# Fitting an antibody to a DUF1659 protein

Our target was a DUF1659 domain-containing protein from Selenomonadaceae. The site offered a hydrophobic patch where a helix met a strand, with charged residues and polar loops around its rim.

Here is the target sequence: MAVKKTGAATKLILKVQMGTDKKGLPTYGQRMVQNVNPALGDEDFLAIGKSLGGLQSHTLKDVMRQDAAALTEE

We started from this antibody Fv: VH: QVQLVQSGAEVKKPGSSVKVSCKASGYTPNIYFDHWVRQAPGQGLEWIGVIAPIFGETAYNQKFKGRATITADKSTSTAYMELSSLRSEDTAVYYCARLSLTSSPGHQFSFVWGQGTLVTVSS VL: QIQLTQSPSSLSASVGDRVTITCSASSSFIFLYWYQQKPGKAPKAWIYKASTLESGVPSRFSGSGSGTDYTLTISSLQPEDFATYYCQQFFQAYATFGGGTKVEIK

Computed backbone of the complex, before any changes:
């Protein structure tokens, strides 16, 4: 009985600063891209996230990678 | 493999506009960057700008700010570059070049180039 | 804005010669690429991330460097290497090309 990953999904998430609150603390939002190639290495993933962040107006706080998959039995 | 096919050569008068298209065939990932580059006769490569179609956001070489407009249609995998207020020094071959995110090991950030579009600006 | 300075702008060399082309940047960046362009053709990707040869590139080509100073070397120049070579940097979606180095074969 073998266990197999299926339905691999990778998301790229940009955490961007939206502004500051009344106490001067930063507030954040997210921009998400679904269905990024799961085989993409982290160095290139970060470079892509920084490139997308450089094209938009909010200050880029983080580039985040989220990977998910289902586990099934064969 | 992605292939980029550009629209045909154009002859334009000074003061007019040109819009060059660049259609991709083959697999298109969610994230890619379509760049536009030109080369005047006997000259080097000059970057015009870029679009990331996932969000529709653009950046331009400051030299072309106000004259160049880069757009994209994700549904047809086609990018466009429009250059207005044409002058004779805008005579060049205009290239689209796609930086795309493939699963190829070690080569995930390489440009694929279109064949080029000659734009001639003359009176 | 990053500026790339290629040197020399042109050179003439004999078959079998070792040829070295330099590319210097005004500030650091993430990635450097090299392209070969023959007359009337679109540029071809030649060297990926400073040192990795693209598929089909002959082993006589090599790239090296880091930071702001990079080289492309042809160990034994061949007639088919007649072309213009461009360096190109990539930093956060922005791209800049060097001025090019035209290689002519005597």
């Amino acid at each position: 009985m073998a266990v197999k990953k299926t339905g691999a999904a990778t998301k790229l998430i940009l955490k961007v600063q939206m502004g500051t609150d009344k106490k001067g603390l930063p507030t954040y939002g997210q921009r998400m891209v679904q269905n990024v190639n799961p085989a993409l290495g982290d160095e290139d993933f970060l470079a892509i996230g920084k490139s997308l962040g450089g094209l938009q107006s909010h200050t880029l706080k983080d580039v985040m990678r989220q990977d998910a998959a289902a586990l099934t039995e064969e | 493999q992605v292939q980029l096919v550009q629209s045909g050569a154009e002859v334009k008068k000074p003061g007019s506009s040109v819009k060059v298209s660049c259609k991709a065939s083959g697999y298109t990932p969610n994230i890619y960057f379509d760049h536009w580059v030109r080369q005047a006769p006997g000259q080097g490569l000059e970057w015009i700008g870029v679009i990331a179609p996932i969000f529709g956001e653009t950046a331009y070489n400051q030299k072309f700010k106000g004259r160049a407009t880069i757009t994209a249609d994700k549904s047809t995998s086609t990018a466009y570059m429009e250059l207005s207020s044409l002058r004779s020094e805008d005579t060049a071959v205009y290239y689209c070049a796609r930086l795309s995110l493939t699963s190829s090991p070690g080569h995930q950030f390489s440009f694929v180039w279109g064949q080029g579009t000659l734009v001639t600006v003359s009176s | 804005q990053i500026q790339l300075t290629q040197s020399p702008s042109s050179l003439s060399a004999s078959v079998g010669d070792r040829v070295t082309i330099t590319c210097s940047a005004s500030s650091s960046f993430i990635f450097l690429y090299w392209y070969q362009q023959k007359p009337g053709k679109a540029p071809k990707a030649w060297i990926y991330k400073a040192s990795t040869l693209e598929s089909g590139v002959p082993s006589r080509f090599s790239g090296s460097g880091s930071g702001t100073d990079y080289t492309l070397t042809i160990s034994s120049l061949q007639p088919e290497d007649f072309a213009t070579y461009y360096c190109q940097q990539f930093f956060q979606a922005y791209a800049t090309f060097g001025g090019g180095t035209k290689v002519e074969i005597k």

Numbering ran sequentially along each chain, without an antibody scheme. Keep in mind that the structures and binding effects, however plausible, were computed and never measured.

At the start, heavy I31, F33 and F55 together covered target V33, I48, L52 and L55. At the rim, salt bridges joined heavy E57 to target R31 and light K49 to target D44. This was our first lead, and a script chose the mutations.

## Heavy F to D at position 55, light Y to N at position 48

With these mutations introduced, the predicted affinity for the target fell. Heavy F55, in CDR-H2, had rested against target R31, V33 and L52, while light Y48, in the framework, only grazed target D44. The new complex could not be placed reliably. Putting a charge against hydrophobic residues was the likelier cause, though neither mutation was tested alone.

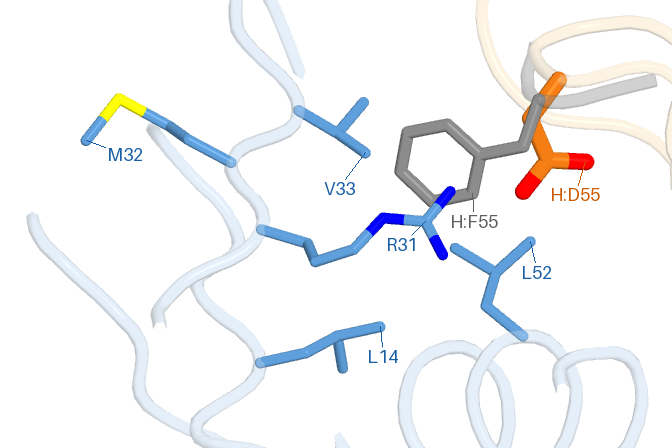
Heavy F to D at position 55, with the old side chain gray, the new one orange, and target R31, V33, L52 and their neighbors blue. Here and below, any dashes link polar atoms that lie close in one sampled model; the text follows the consensus of the predictions, so the two can differ.

## Heavy N to Y at position 30 and F to V at position 33

These CDR-H1 mutations were predicted to make the antibody a looser binder than the current lead. Heavy Y30 kept the hydrogen bond to the target Q34 backbone and added packing around it. But heavy V33 scarcely reached target L52 and L55, where phenylalanine had covered both, along with I48 and S51. The loss at the center probably outweighed the gain at the rim.

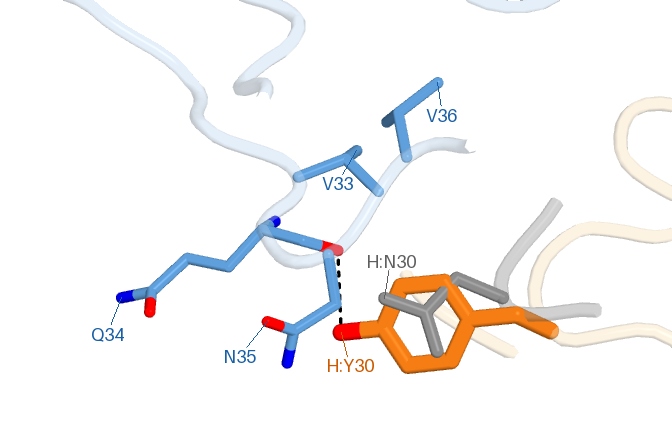
Heavy N to Y at position 30, beside target V33, Q34 and N35.

## Heavy A to Y at position 59, light Y to F at position 48

In simulations of the complex, this design was predicted to bind about as favorably as the current lead. Heavy A59 had skimmed target L55, and the tyrosine met target S57 in a different pose. Light F48 lost the faint touch on target D44. We kept the starting design.

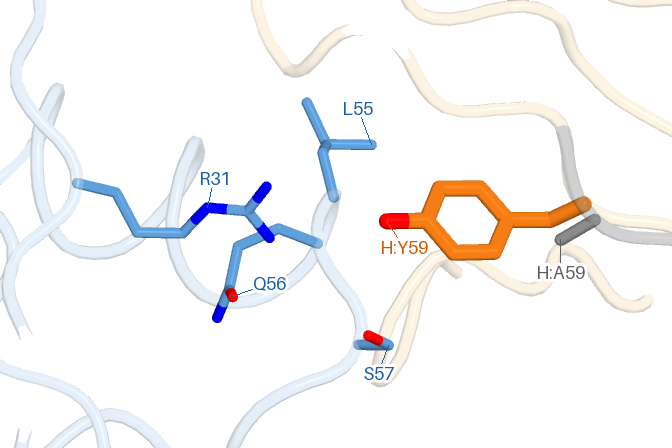
Heavy A to Y at position 59 near target L55 and S57, with the old binder laid onto the new pose.

## Heavy A to W at position 59 and T to V at position 102

Introducing this pair left the predicted affinity about the same. Heavy W59 reached target Q56 and S57, while heavy V102 gave up a marginal contact with target N37. The pose shifted, and heavy I31 lost target I48 and L52, so gains and losses may have cancelled.

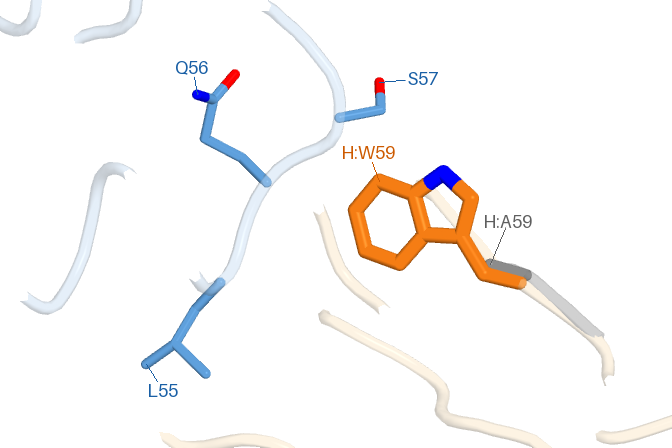
Heavy A to W at position 59 near target Q56 and S57, with the old binder laid onto the new pose.

## Heavy N to D at position 30 and T to D at position 58

Predicted binding by this design trailed that of the current lead. Heavy D30 lost the hydrogen bond to the target Q34 backbone, plausibly because aspartate lacks asparagine's donor group. Heavy position 58 only brushed target L55 before and after, though its new charge might also have mattered.

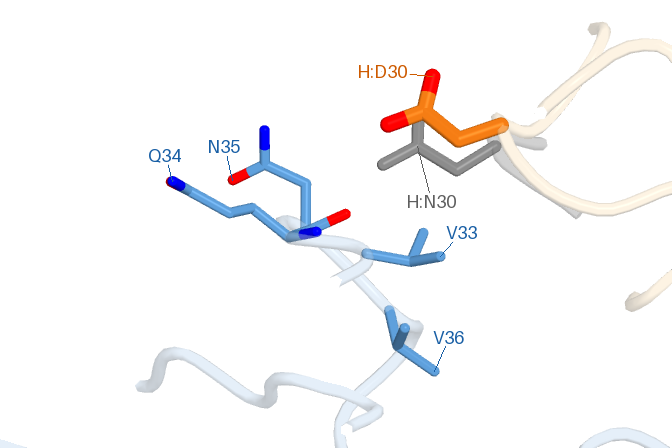
Heavy N to D at position 30, beside target V33, Q34 and N35.

## Heavy T to N at position 102 and F to W at position 109

With these CDR-H3 mutations made, the antibody was expected to bind about equally well. The larger ring at heavy 109 kept target I48 and exchanged target A47 for D44, apparently an even trade. Heavy N102 found no lasting partner.

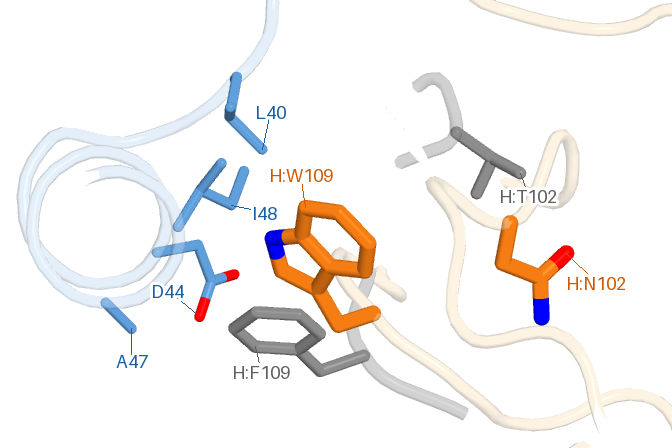
Heavy F to W at position 109 and T to N at position 102, with target D44, A47 and I48.

## Heavy I to V at position 31 and Q to H at position 108, light Y to H at position 94

With all three introduced, the computed affinity held steady. The shorter heavy V31 kept target V33 but lost I48 and L52. Heavy H108 left target L40, and light H94 lost a glancing contact with target G54. The contacts did not explain why these losses were tolerated.

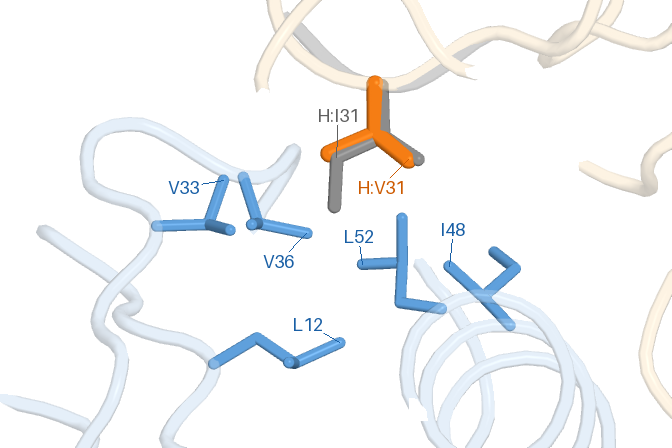
Heavy I to V at position 31, facing target V33, I48 and L52.

## Heavy I to V at position 54 and E to D at position 57

Shortening these CDR-H2 side chains was predicted to make a tighter binder, and both mutations went into the current lead. Heavy V54 still lay against target V33. Heavy D57 stayed on target L55 and Q56 but lost the salt bridge to R31 and the hydrogen bond to the Q56 backbone. That bridge was evidently dispensable, but the contacts left the gain unexplained.

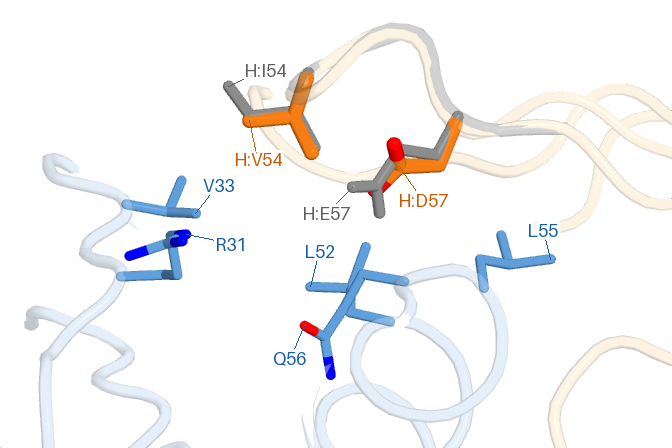
Heavy E to D at position 57 and I to V at position 54, with target R31, V33, L55 and Q56.

## Light F to Y at position 31 and A to G at position 93

In simulations, this design was predicted to bind more favorably than the current lead, and so replaced it. Light Y31, in CDR-L1, kept target A47 and gained a hydrogen bond to target D44, a natural partner for a hydroxyl. In CDR-L3, light G93 traded packing on target S51 and L55 for a backbone hydrogen bond to S51, also seen in the starting complex. Heavy V50 now met target L55. Either mutation could have been responsible.

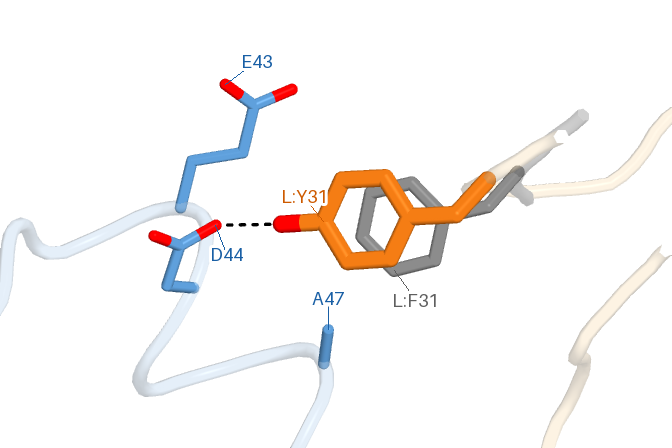
Light F to Y at position 31, beside target E43, D44 and A47.

## Heavy F to Y at position 33, light F to R at position 90

Introducing these mutations lowered the predicted affinity. Heavy Y33 kept the ring's packing and added a hydrogen bond to the target I48 backbone, but light R90 lost phenylalanine's contact with target S51. Burying a hydroxyl, or placing a charge near the hydrophobic center, may have cost more than that bond returned.

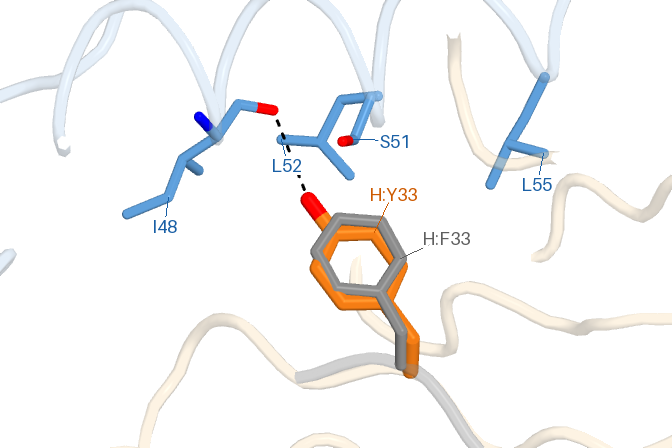
Heavy F to Y at position 33, among target I48, S51, L52 and L55.

## Light Q to Y at position 92 and G to L at position 93

Modelled binding by this design fell behind that of the current lead. Light Y92 turned glancing contacts into packing on target K50 and a backbone bond to target S51. Light L93 lost glycine's bond to S51 and lay on target G54 and L55. Heavy V50 and light F90 both lost their packing, which suggested crowding.

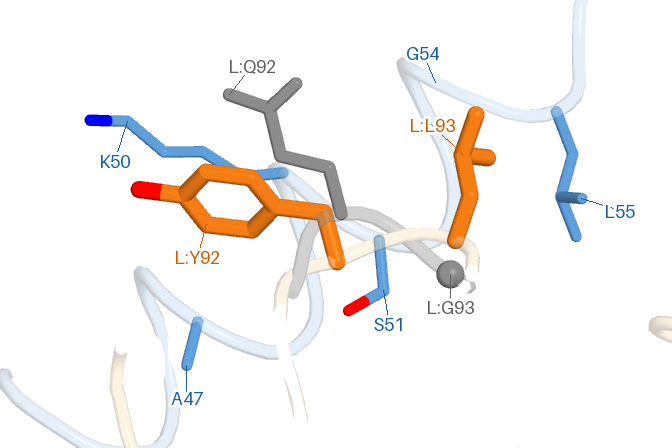
Light Q to Y at position 92 and G to L at position 93, along target K50, S51, G54 and L55.

## Heavy N to G at position 30, light Y to W at position 31 and G to Y at position 93

With these made, the antibody was expected to bind worse. Each position lost hydrogen bonding: heavy 30 to the backbone of target Q34 and N35, light 31 to target D44, and light 93 to target S51. Light Y93 occupied target G54 and L55 as leucine had, and the same neighbors lost contact, again hinting at too much bulk.

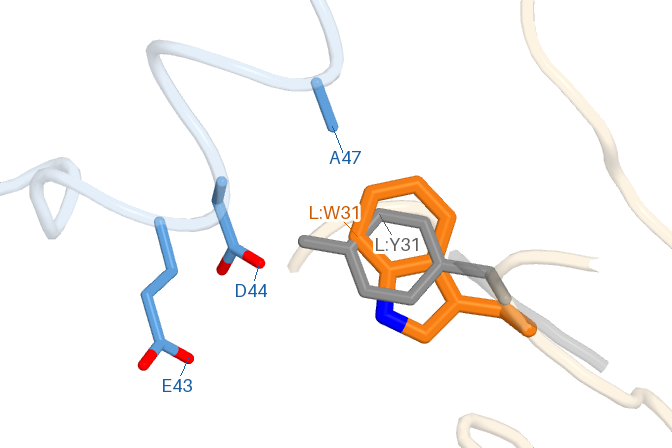
Light Y to W at position 31, beside target E43, D44 and A47.

## Heavy L to P at position 101, light Q to G at position 92

With this pair introduced, the predicted affinity hardly moved, and the current lead stayed. Proline at heavy 101 covered target L40 and I48 as leucine had. Light 92 only skirted the target helix in either form, so its glutamine probably contributed little.

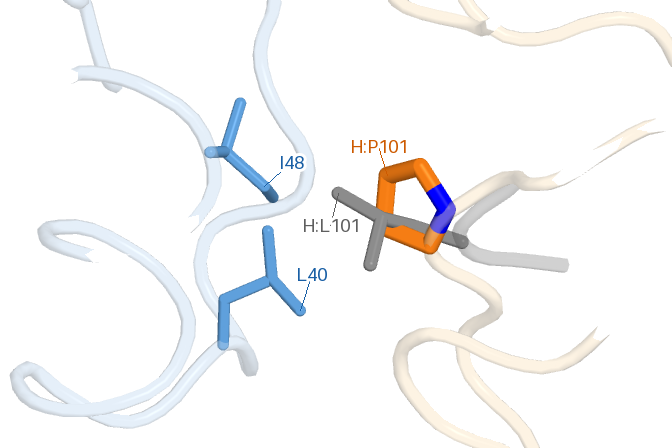
Heavy L to P at position 101, beside target L40 and I48.

## Heavy L to E at position 101, S to T at position 104 and P to Y at position 105

These CDR-H3 mutations were expected to make a tighter binder than the current lead, and all were kept. Heavy E101 held target L40 but released I48. Heavy 104 and 105 had lacked stable contacts; now the backbones of heavy T104 and S103 hydrogen-bonded to target N37, and heavy Y105 grazed target A39. Removing proline may have let the loop settle, but no design isolated that effect.

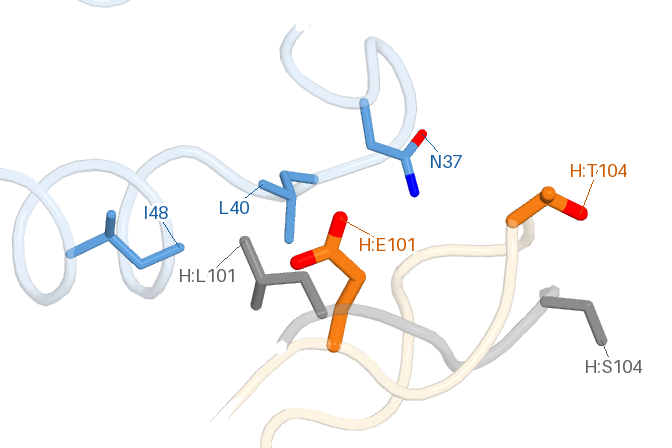
Heavy L to E at position 101 and S to T at position 104, with target N37, L40 and I48.

## Heavy F to M at position 33, light F to P at position 90

In simulations, this design was predicted to bind less favorably than the current lead. Heavy M33 kept target S51, L52 and L55 but lost I48. Light 90 remained at the fringe of target S51, while light G93 and heavy S103 lost their backbone bonds. Flexible methionine may have filled the patch less well, or proline may have distorted CDR-L3.

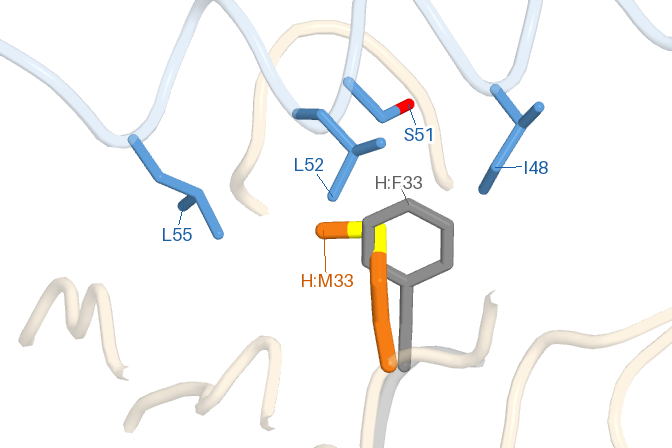
Heavy F to M at position 33, among target I48, S51, L52 and L55.

## What this target wanted

The best design combined the retained mutations: heavy V54, D57, E101, T104 and Y105, with light Y31 and G93. It was predicted to bind far better than the start.

Here is its sequence: VH: QVQLVQSGAEVKKPGSSVKVSCKASGYTPNIYFDHWVRQAPGQGLEWIGVIAPVFGDTAYNQKFKGRATITADKSTSTAYMELSSLRSEDTAVYYCARLSETSTYGHQFSFVWGQGTLVTVSS VL: QIQLTQSPSSLSASVGDRVTITCSASSSFIYLYWYQQKPGKAPKAWIYKASTLESGVPSRFSGSGSGTDYTLTISSLQPEDFATYYCQQFFQGYATFGGGTKVEIK

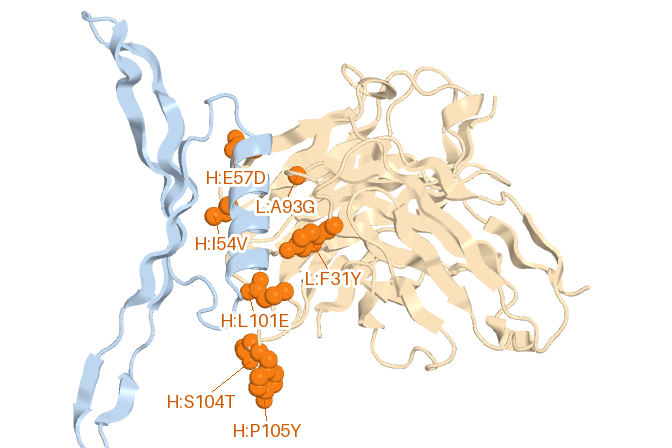
The whole final complex, with the target pale blue, the binder pale orange and side chains that differ from the start as orange spheres.

So what should you take away? The predictions favored a hydrophobic center, with phenylalanine at heavy 33 and 55 and aliphatic residues at heavy 31, 50 and 54, over target V33, I48, L52 and L55. Either aromatic ring tried at heavy 109 served against target I48.

Around that center, they favored well-placed polar partners: heavy N30 for the target Q34 backbone, light Y31 and K49 for target D44, the CDR-H3 backbone for target N37, and a compact light G93 for target S51. The short heavy D57 sufficed without a salt bridge.

Large rings at heavy 59 brought no predicted benefit. The changes to avoid appeared to be charge at heavy 55, replacing heavy F33 or light F90, removing the hydrogen bond at heavy 30, and bulk at light 93, although each was only ever tested alongside other mutations.